Reshaping a nanobody interface against an archaeal PadR regulator

The starting design is a 119-residue nanobody that sits against a largely helical surface of its target, a PadR family transcriptional regulator from Archaea. All structures and binding effects described here are computed predictions rather than measurements.

Target sequence: MRGFLSFLILWLLNKKPMNGAELASEIEKRKGFRPNPGTIYPALKELTIKKVIIIKAGNGNRKIYTITPNGKEELEIAKAIFLKTFYDVISK

Starting nanobody: QVQLVESGGGLVQAGGSLRLSCAASGSTSNIILSGWYRQAPGKQRELVAAILRFGLTLYADSVKGRFTISRDNAKNTVYLQMNSLKPGDTAVYYCNLLRKRGGRIYEYWGQGTQVTVSS

Modelled complex:
Amino acid sequence: MRGFLSFLILWLLNKKPMNGAELASEIEKRKGFRPNPGTIYPALKELTIKKVIIIKAGNGNRKIYTITPNGKEELEIAKAIFLKTFYDVISK
Amino acid sequence: QVQLVESGGGLVQAGGSLRLSCAASGSTSNIILSGWYRQAPGKQRELVAAILRFGLTLYADSVKGRFTISRDNAKNTVYLQMNSLKPGDTAVYYCNLLRKRGGRIYEYWGQGTQVTVSS
Repeated sequence: MRGFLSFLILWLLNKKPMNGAELASEIEKRKGFRPNPGTIYPALKELTIKKVIIIKAGNGNRKIYTITPNGKEELEIAKAIFLKTFYDVISK
Repeated sequence: QVQLVESGGGLVQAGGSLRLSCAASGSTSNIILSGWYRQAPGKQRELVAAILRFGLTLYADSVKGRFTISRDNAKNTVYLQMNSLKPGDTAVYYCNLLRKRGGRIYEYWGQGTQVTVSS
């Protein structure tokens, strides 16, 4: 399912704020491959534009991404979609 | 109470394009998800695309790169642009909308629109 990367980023940031490298490492642990910069940073940019995450420490050091209240709401809706889809598959 | 009106389905040649529209009317505050499902004969209904309240989008892998969901909030309308259509995209396409009110989630469905892709 496409859009899973953005969901996983929100889910990870709901645990704690992280920079891009930390996010890539956490995704690698869970998926078995590290997302390349051409994939993860456009996703972070889109999530930032949509105001579901924000950047806290962008003064020339590594950017720290933090989930917003809107992002938490979006995450809960996305969880419900995944659960509904998974339930339909296993209940057949 | 929400009413969903779908349009844009029809017969199209493989490789062609269609744009589906779903206009919502009635009590349309607090829409948290708009999306499209499809069901081919003999198959389960499957999610095609969804756009969430704050713009996160989800797509089935089978339509990745060919379909684009979009939304016009002023018109309470969601669109599905379907490009590079294949015979395997033939199905009834259903508009789906989730609305949150008083801590409860209400689900609404359109009546469906037929999309037929010929070889």

Residues are numbered sequentially along each chain, not by an antibody scheme. Most of the interface comes from the binder's CDR2, where R53, F54, G55 and L56 all make backbone hydrogen bonds to target E74. Binder L52 and L58, with I32 and L33 of CDR1, cover a nonpolar helical patch formed by target I77, A78 and I81. Binder Y59 and nearby framework residues meet the target's N-terminus, and E107 of CDR3 forms a salt bridge with target K84.

Each candidate is made from, and compared with, the best design so far, called the reference. Initially this is the starting design.

Candidate 1 carries R53Y/F54I in CDR2, and the predicted effect is strongly negative. In the reference, R53 forms a salt bridge with target E73, while F54 rests against target V52, N70, E73 and E74. The mutations remove both the charge at 53 and the ring at 54. The candidate cannot be placed reliably on the target, and either loss could be responsible.

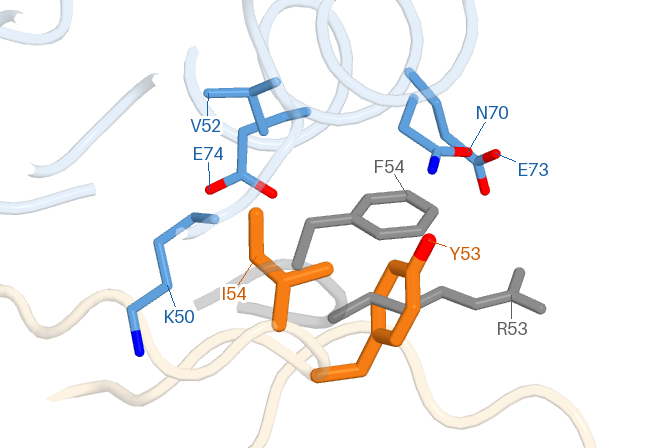
R53Y/F54I near target V52, N70, E73 and E74, with old side chains in gray, new ones in orange and target residues in blue. Each close-up shows one of several predicted models, with close polar atoms joined by dashes; the discussion ignores those that don't recur across predictions.

For candidate 2, F54N/L58I, the predicted effect is negative. Asparagine puts a small polar group in place of the F54 ring, and isoleucine moves the branch point of a side chain that lay against target G3 and I81. No dependable binding geometry emerges, and the two contributions cannot be separated.

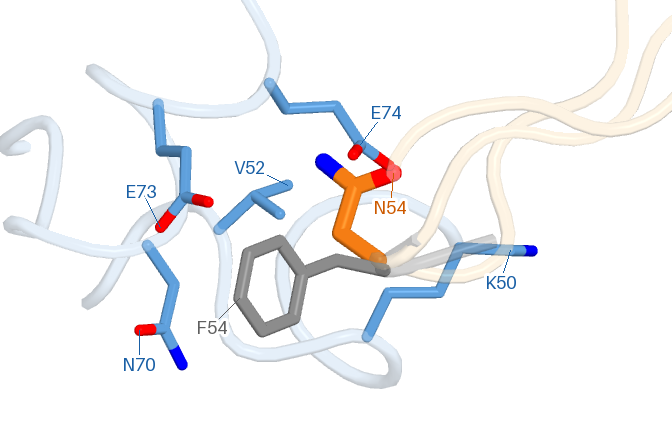
F54N, overlaid on the reference pose, near target V52, N70, E73 and E74.

Candidate 3 makes the single CDR2 mutation L58F, with a positive predicted effect. Where leucine reached only target G3 and I81, phenylalanine also meets M1, F7, A78 and F82. The larger ring appears to fill a hydrophobic recess between the target's N-terminal segment and the helix bearing I81. Elsewhere, binder L56 gains target L10, and binder K64 leaves target R2. This candidate becomes the reference.

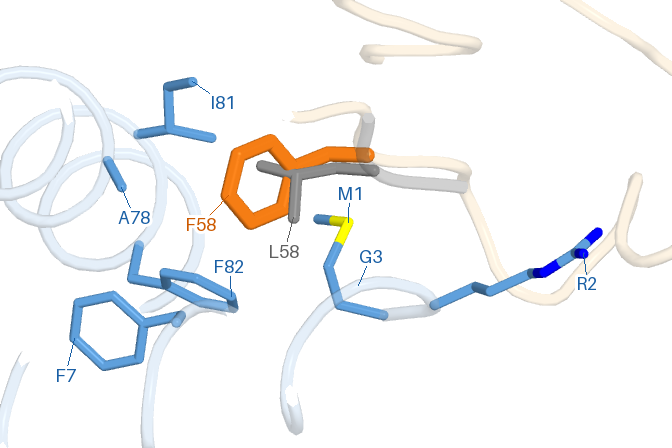
L58F among target M1, G3, F7, A78, I81 and F82.

Candidate 4 combines R53S/F58L/Y59V, and its predicted effect is strongly negative. Serine cannot keep the salt bridge to target E73, leucine undoes the gain at 58, and valine shortens a residue that lay against target R2 and hydrogen bonded to its backbone. The modelled placement is uncertain. The reversal at 58 probably contributes, though its share is unknown.

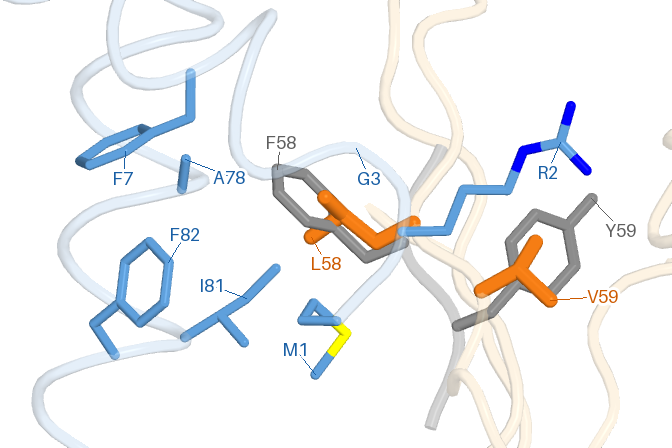
F58L and Y59V near target M1, R2, F7, I81 and F82.

A negative predicted effect follows from F58W in candidate 5. Phenylalanine fits among target M1, G3, F7, A78, I81 and F82, whereas the tryptophan variant finds no convincing position on the target. The recess may be too small or differently shaped for an indole, although there are no reliable new contacts to confirm this.

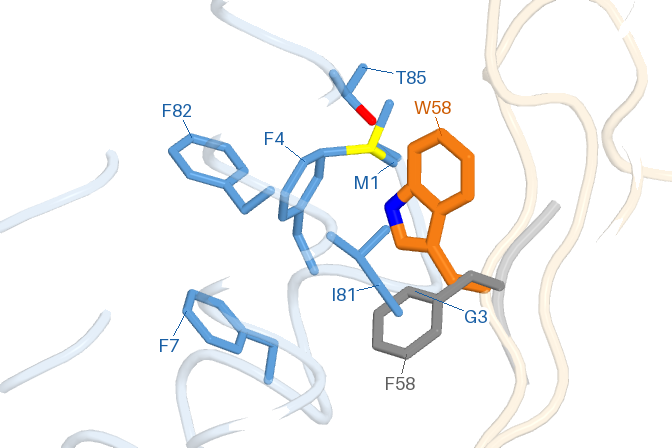
F58W beside target M1, F4, F7, I81 and F82.

Candidate 6 introduces L56P into CDR2, and the predicted effect is sharply negative. L56 touches target L10 and L47 and hydrogen bonds through its backbone to target E74. Proline has no amide hydrogen to donate and restricts the backbone, so it plausibly disrupts the loop around E74. The resulting complex is too uncertain to show this directly.

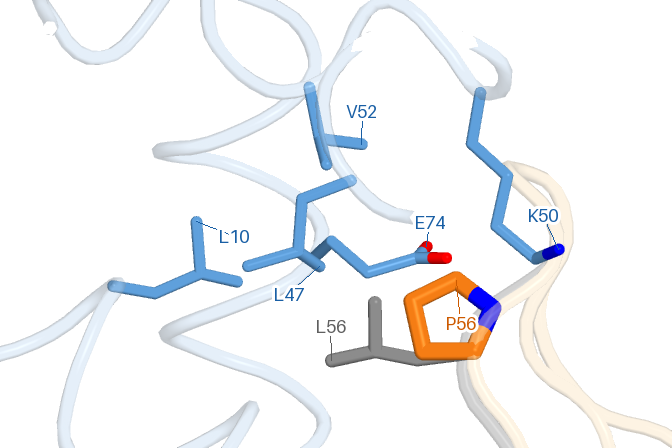
L56P, overlaid on the reference pose, near target L10, L47 and E74.

With L33W/L52N/F54A, candidate 7 has a strongly negative predicted effect. Binder L33 and L52 both cover target I77 and I81, and the mutations make one much bulkier and the other polar. Alanine meanwhile removes the ring beside target V52 and N70. Crowding and lost nonpolar burial are both reasonable explanations, but no settled structure distinguishes them.

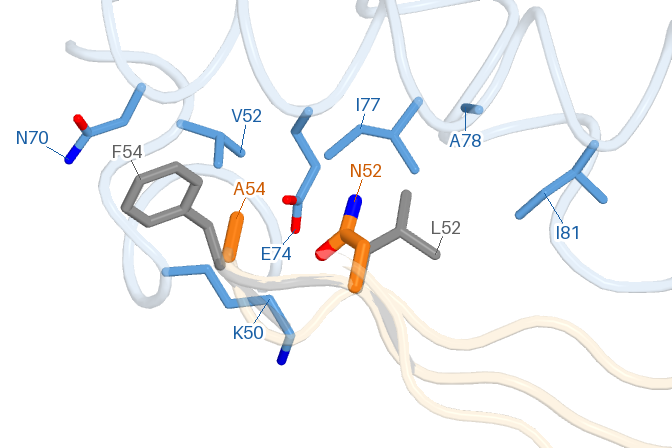
L52N and F54A, overlaid on the reference pose, near target V52, N70, E74, I77 and I81.

Candidate 8, L33F/L56F/R104V, alters all three CDRs, and the predicted effect is again strongly negative. Rings replace the leucines facing target I77 and I81 (position 33) and target L10 and L47 (position 56). Binder R104 had no consistent target contact, which makes the rings the likelier cause, but the candidate has no trustworthy placement to check.

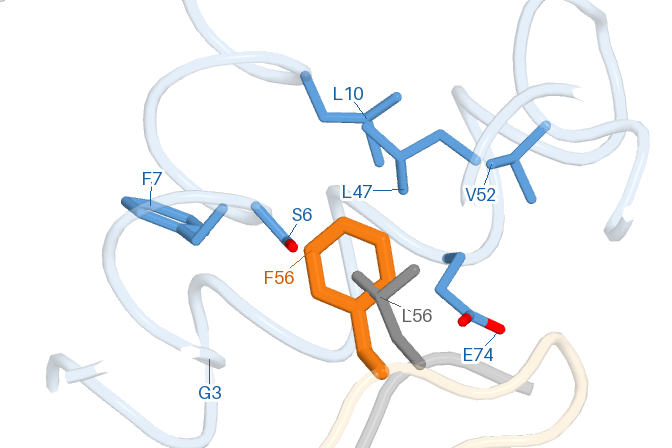
L56F near target S6, F7, L10, L47 and E74.

Candidate 9 isolates L56F, whose predicted effect is negative. F56 keeps the backbone bond to target E74 and touches target S6, F7 and L10, but no longer L47. Its neighbors also suffer: binder L33 loses target I77, binder L52 loses target I81, and binder F54 loses target E73. The rigid ring seems to fit only by displacing the surrounding interface. The milder penalty suggests that the other mutations in candidate 8 added to the damage.

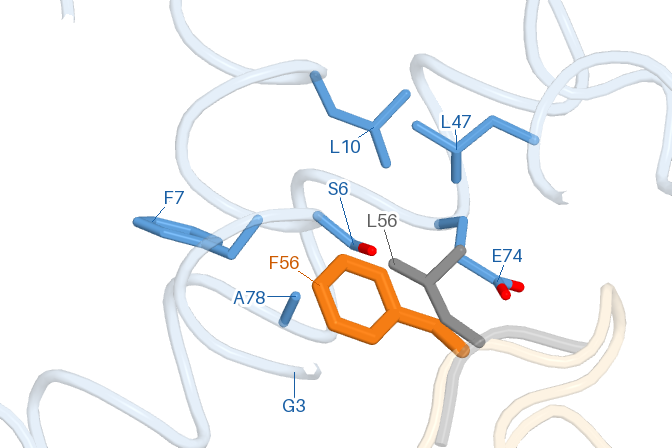
L56F beside target S6, F7, L10, L47 and E74.

In candidate 10, R53K, the predicted effect is positive. Lysine preserves the salt bridge to target E73 and the backbone bond to E74, and now also lies closely against E73. The shorter cation may simply suit this spacing better. Framework Y37 gains a hydrogen bond to target K84 and framework K64 returns to target R2, while binder L56 and F58 lose target L10 and F82, respectively. The reference now carries R53K/L58F.

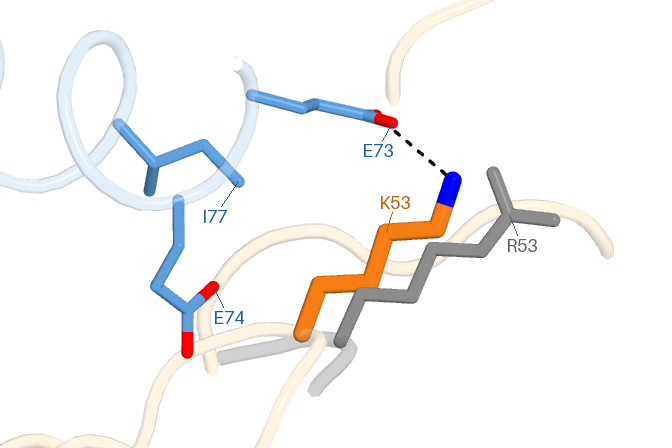
R53K beside target E73, E74 and I77.

F58M gives candidate 11 a negative predicted effect. Methionine touches target I81 and F82 but gives up M1, G3, F7 and A78. Binder L33 also loses target I77, and binder Y37 loses its bond to target K84. Hydrophobicity alone appears insufficient here, since the flexible chain does not span the recess as the flat ring does.

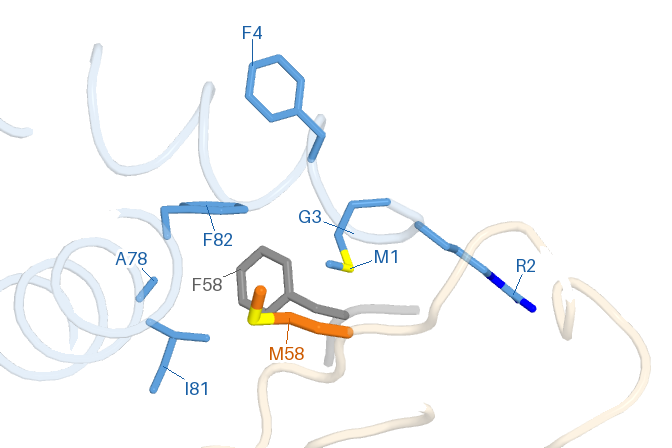
F58M near target M1, G3, A78, I81 and F82.

Candidate 12 pairs L56N/F58K, for a large negative predicted effect. Asparagine replaces the leucine against target L47, and lysine brings a charge to the site lined by target F7, A78 and I81. Burying polar groups without partners is costly, which may explain why no clear complex is predicted, although neither mutation is tested alone.

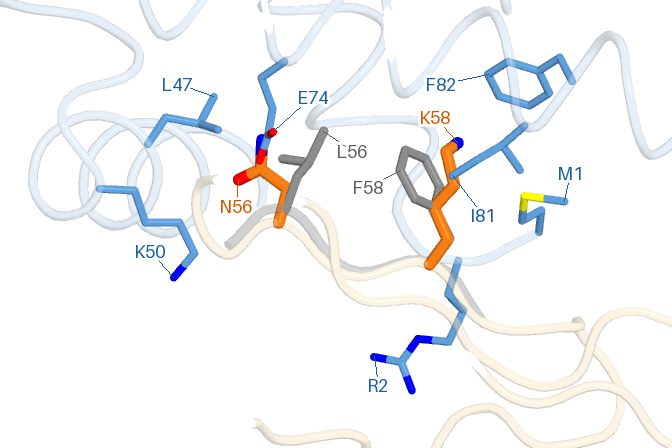
L56N/F58K, overlaid on the reference pose, near target M1, L47, E74 and I81.

Candidate 13 carries L56M/Y59S, and the predicted effect is positive. M56 keeps target L47 and the backbone bond to E74 while adding target S6 and L10, and binder F58 regains target F82. S59 gives up tyrosine's packing against target R2 but retains the backbone-to-backbone hydrogen bond, which needs no ring. Methionine's flexibility may let it reach along the target helix without disturbing its neighbors, but the credit belongs to the pair. Both mutations join the reference.

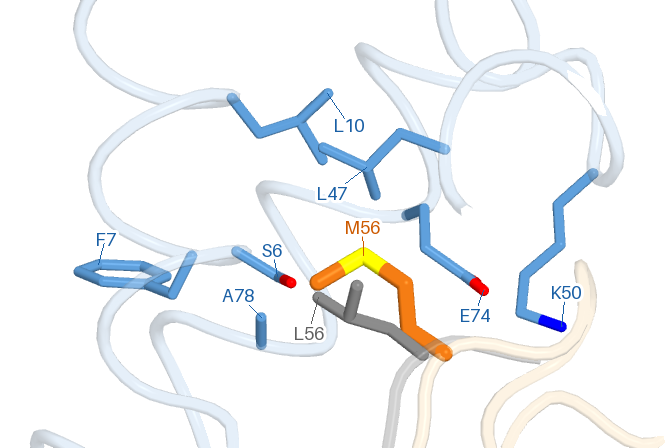
L56M among target S6, L10, L47 and E74.

For K53R/M56F, candidate 14, the predicted effect is strongly negative. Arginine replaces the lysine fitted against target E73, and a ring replaces the methionine reaching target S6, L10 and L47. The new contacts cannot be established, but the result agrees with candidates 9 and 10, in which F56 and R53 were each the less favored choice.

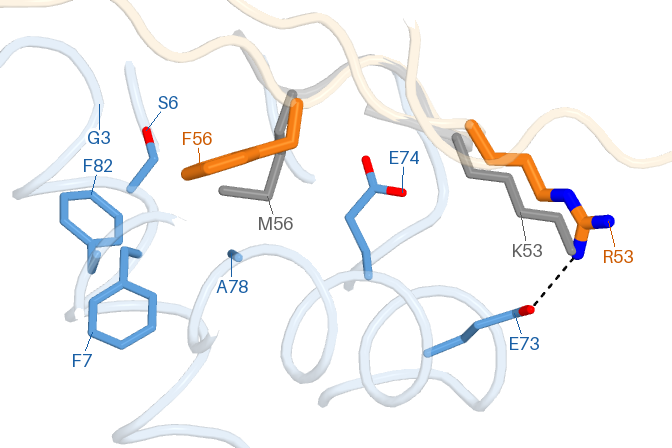
K53R/M56F near target S6, F7, E73 and E74.

Candidate 15, F54V/G55S/S59Q, also has a strongly negative predicted effect. Valine offers much less surface to target V52 and N70 than phenylalanine. G55 bonds through its backbone to target E74, and serine may resist a turn that glycine adopts easily. Glutamine could in principle keep the backbone bond to target R2, but without a well-defined complex the cause stays open.

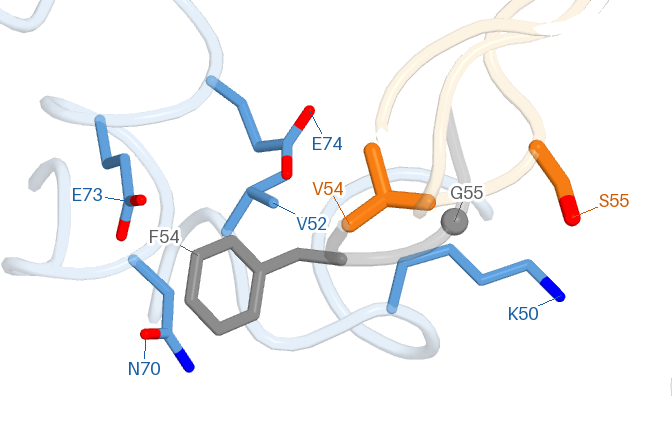
F54V and G55S near target V52, N70, E73 and E74.

Candidate 16 changes only F54L, and the predicted effect is strongly negative. Leucine retains target V52, N70 and E74 but loses E73. Binder K53 loses both its packing and its salt bridge with E73, and binder L52 leaves target I81. New contacts, from binder M56 to target V52 and a salt bridge from binder K100 to target E73, do not compensate. The ring thus appears both to cover the target and to help position the neighboring lysine.

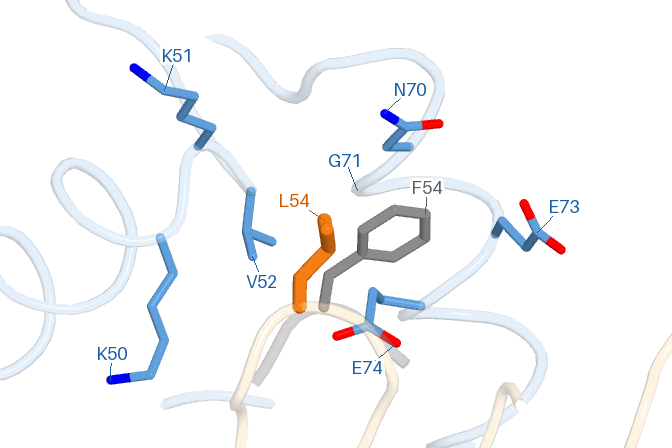
F54L beside target V52, N70, E73 and E74.

The predicted effect of F58I, in candidate 17, is negative. Isoleucine holds target M1, A78, I81 and F82 but misses G3 and F7, while binder M56 trades target L10 and L47 for F7. Like leucine and methionine at position 58, it does not reach F7, which supports the idea that this site rewards the length and flatness of a phenyl ring.

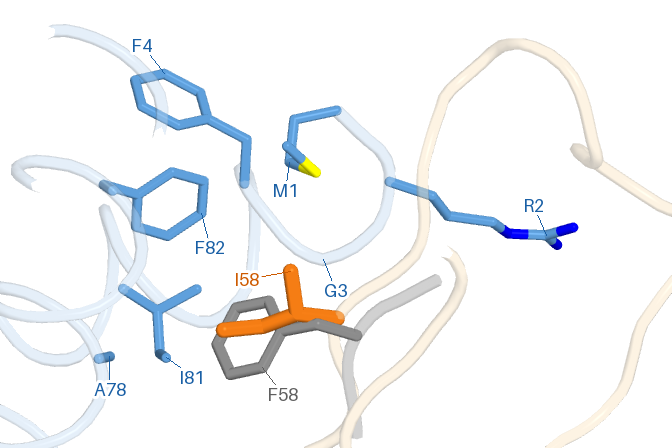
F58I near target M1, G3, A78, I81 and F82.

Candidate 18 combines T28I/I32L/T57I, with a positive predicted effect. In CDR1, position 28 has no persistent target contact before or after, and L32 rests on target I77 as isoleucine did. In CDR2, position 57 only grazes target R2 and G3 with either side chain. The contacts do not explain the gain, and all three mutations are carried forward together.

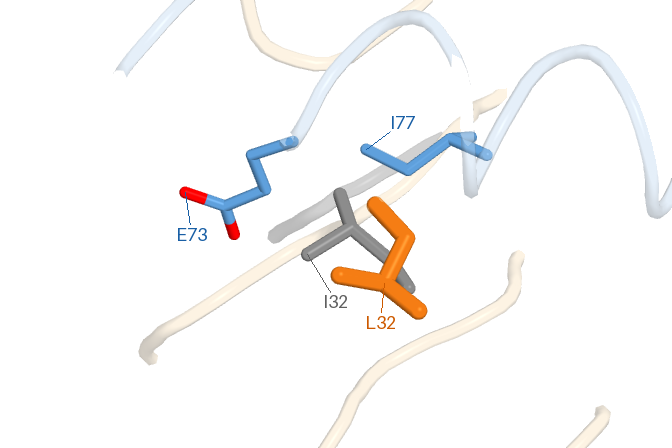
I32L beside target E73 and I77.

Candidate 18 is the best design overall. It differs from the start by T28I/I32L/R53K/L56M/T57I/L58F/Y59S, the combined predicted effect is strongly positive, and its interface is modelled with confidence.

Final nanobody: QVQLVESGGGLVQAGGSLRLSCAASGSISNILLSGWYRQAPGKQRELVAAILKFGMIFSADSVKGRFTISRDNAKNTVYLQMNSLKPGDTAVYYCNLLRKRGGRIYEYWGQGTQVTVSS

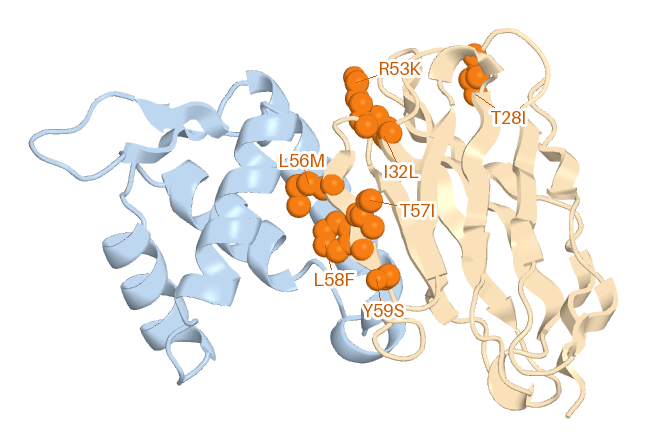
The whole final complex, with the target in pale blue, the binder in pale orange and side chains that differ from the start as orange spheres.

Against this target, the predictions favor a CDR2 loop whose backbone, from positions 53 to 56, hydrogen bonds to target E74. On that loop they favor lysine at 53 for target E73, phenylalanine at 54 against target V52 and N70, and a flexible nonpolar chain at 56 toward target L10 and L47, with methionine preferred when accompanied by serine at 59. Glycine stays at 55, though it was never varied alone. Position 58 does best with phenylalanine, spanning the recess from target M1 and F7 to I81 and F82, while position 59 can hold target R2 through its backbone alone. Around this core, binder leucines 32, 33 and 52 cover the patch around target I77, framework L47 and D61 meet target M1, and binder E107 pairs with target K84.

The predictions disfavor proline or phenylalanine at 56, loss of the ring at 54, and either tryptophan or a nonaromatic chain at 58. Combinations that remove the positive charge at 53, or put polar residues at 52, 54, 56 or 58, also fare poorly. At these nonpolar sites, predicted binding appears to depend on the shape of a side chain as well as its hydrophobicity.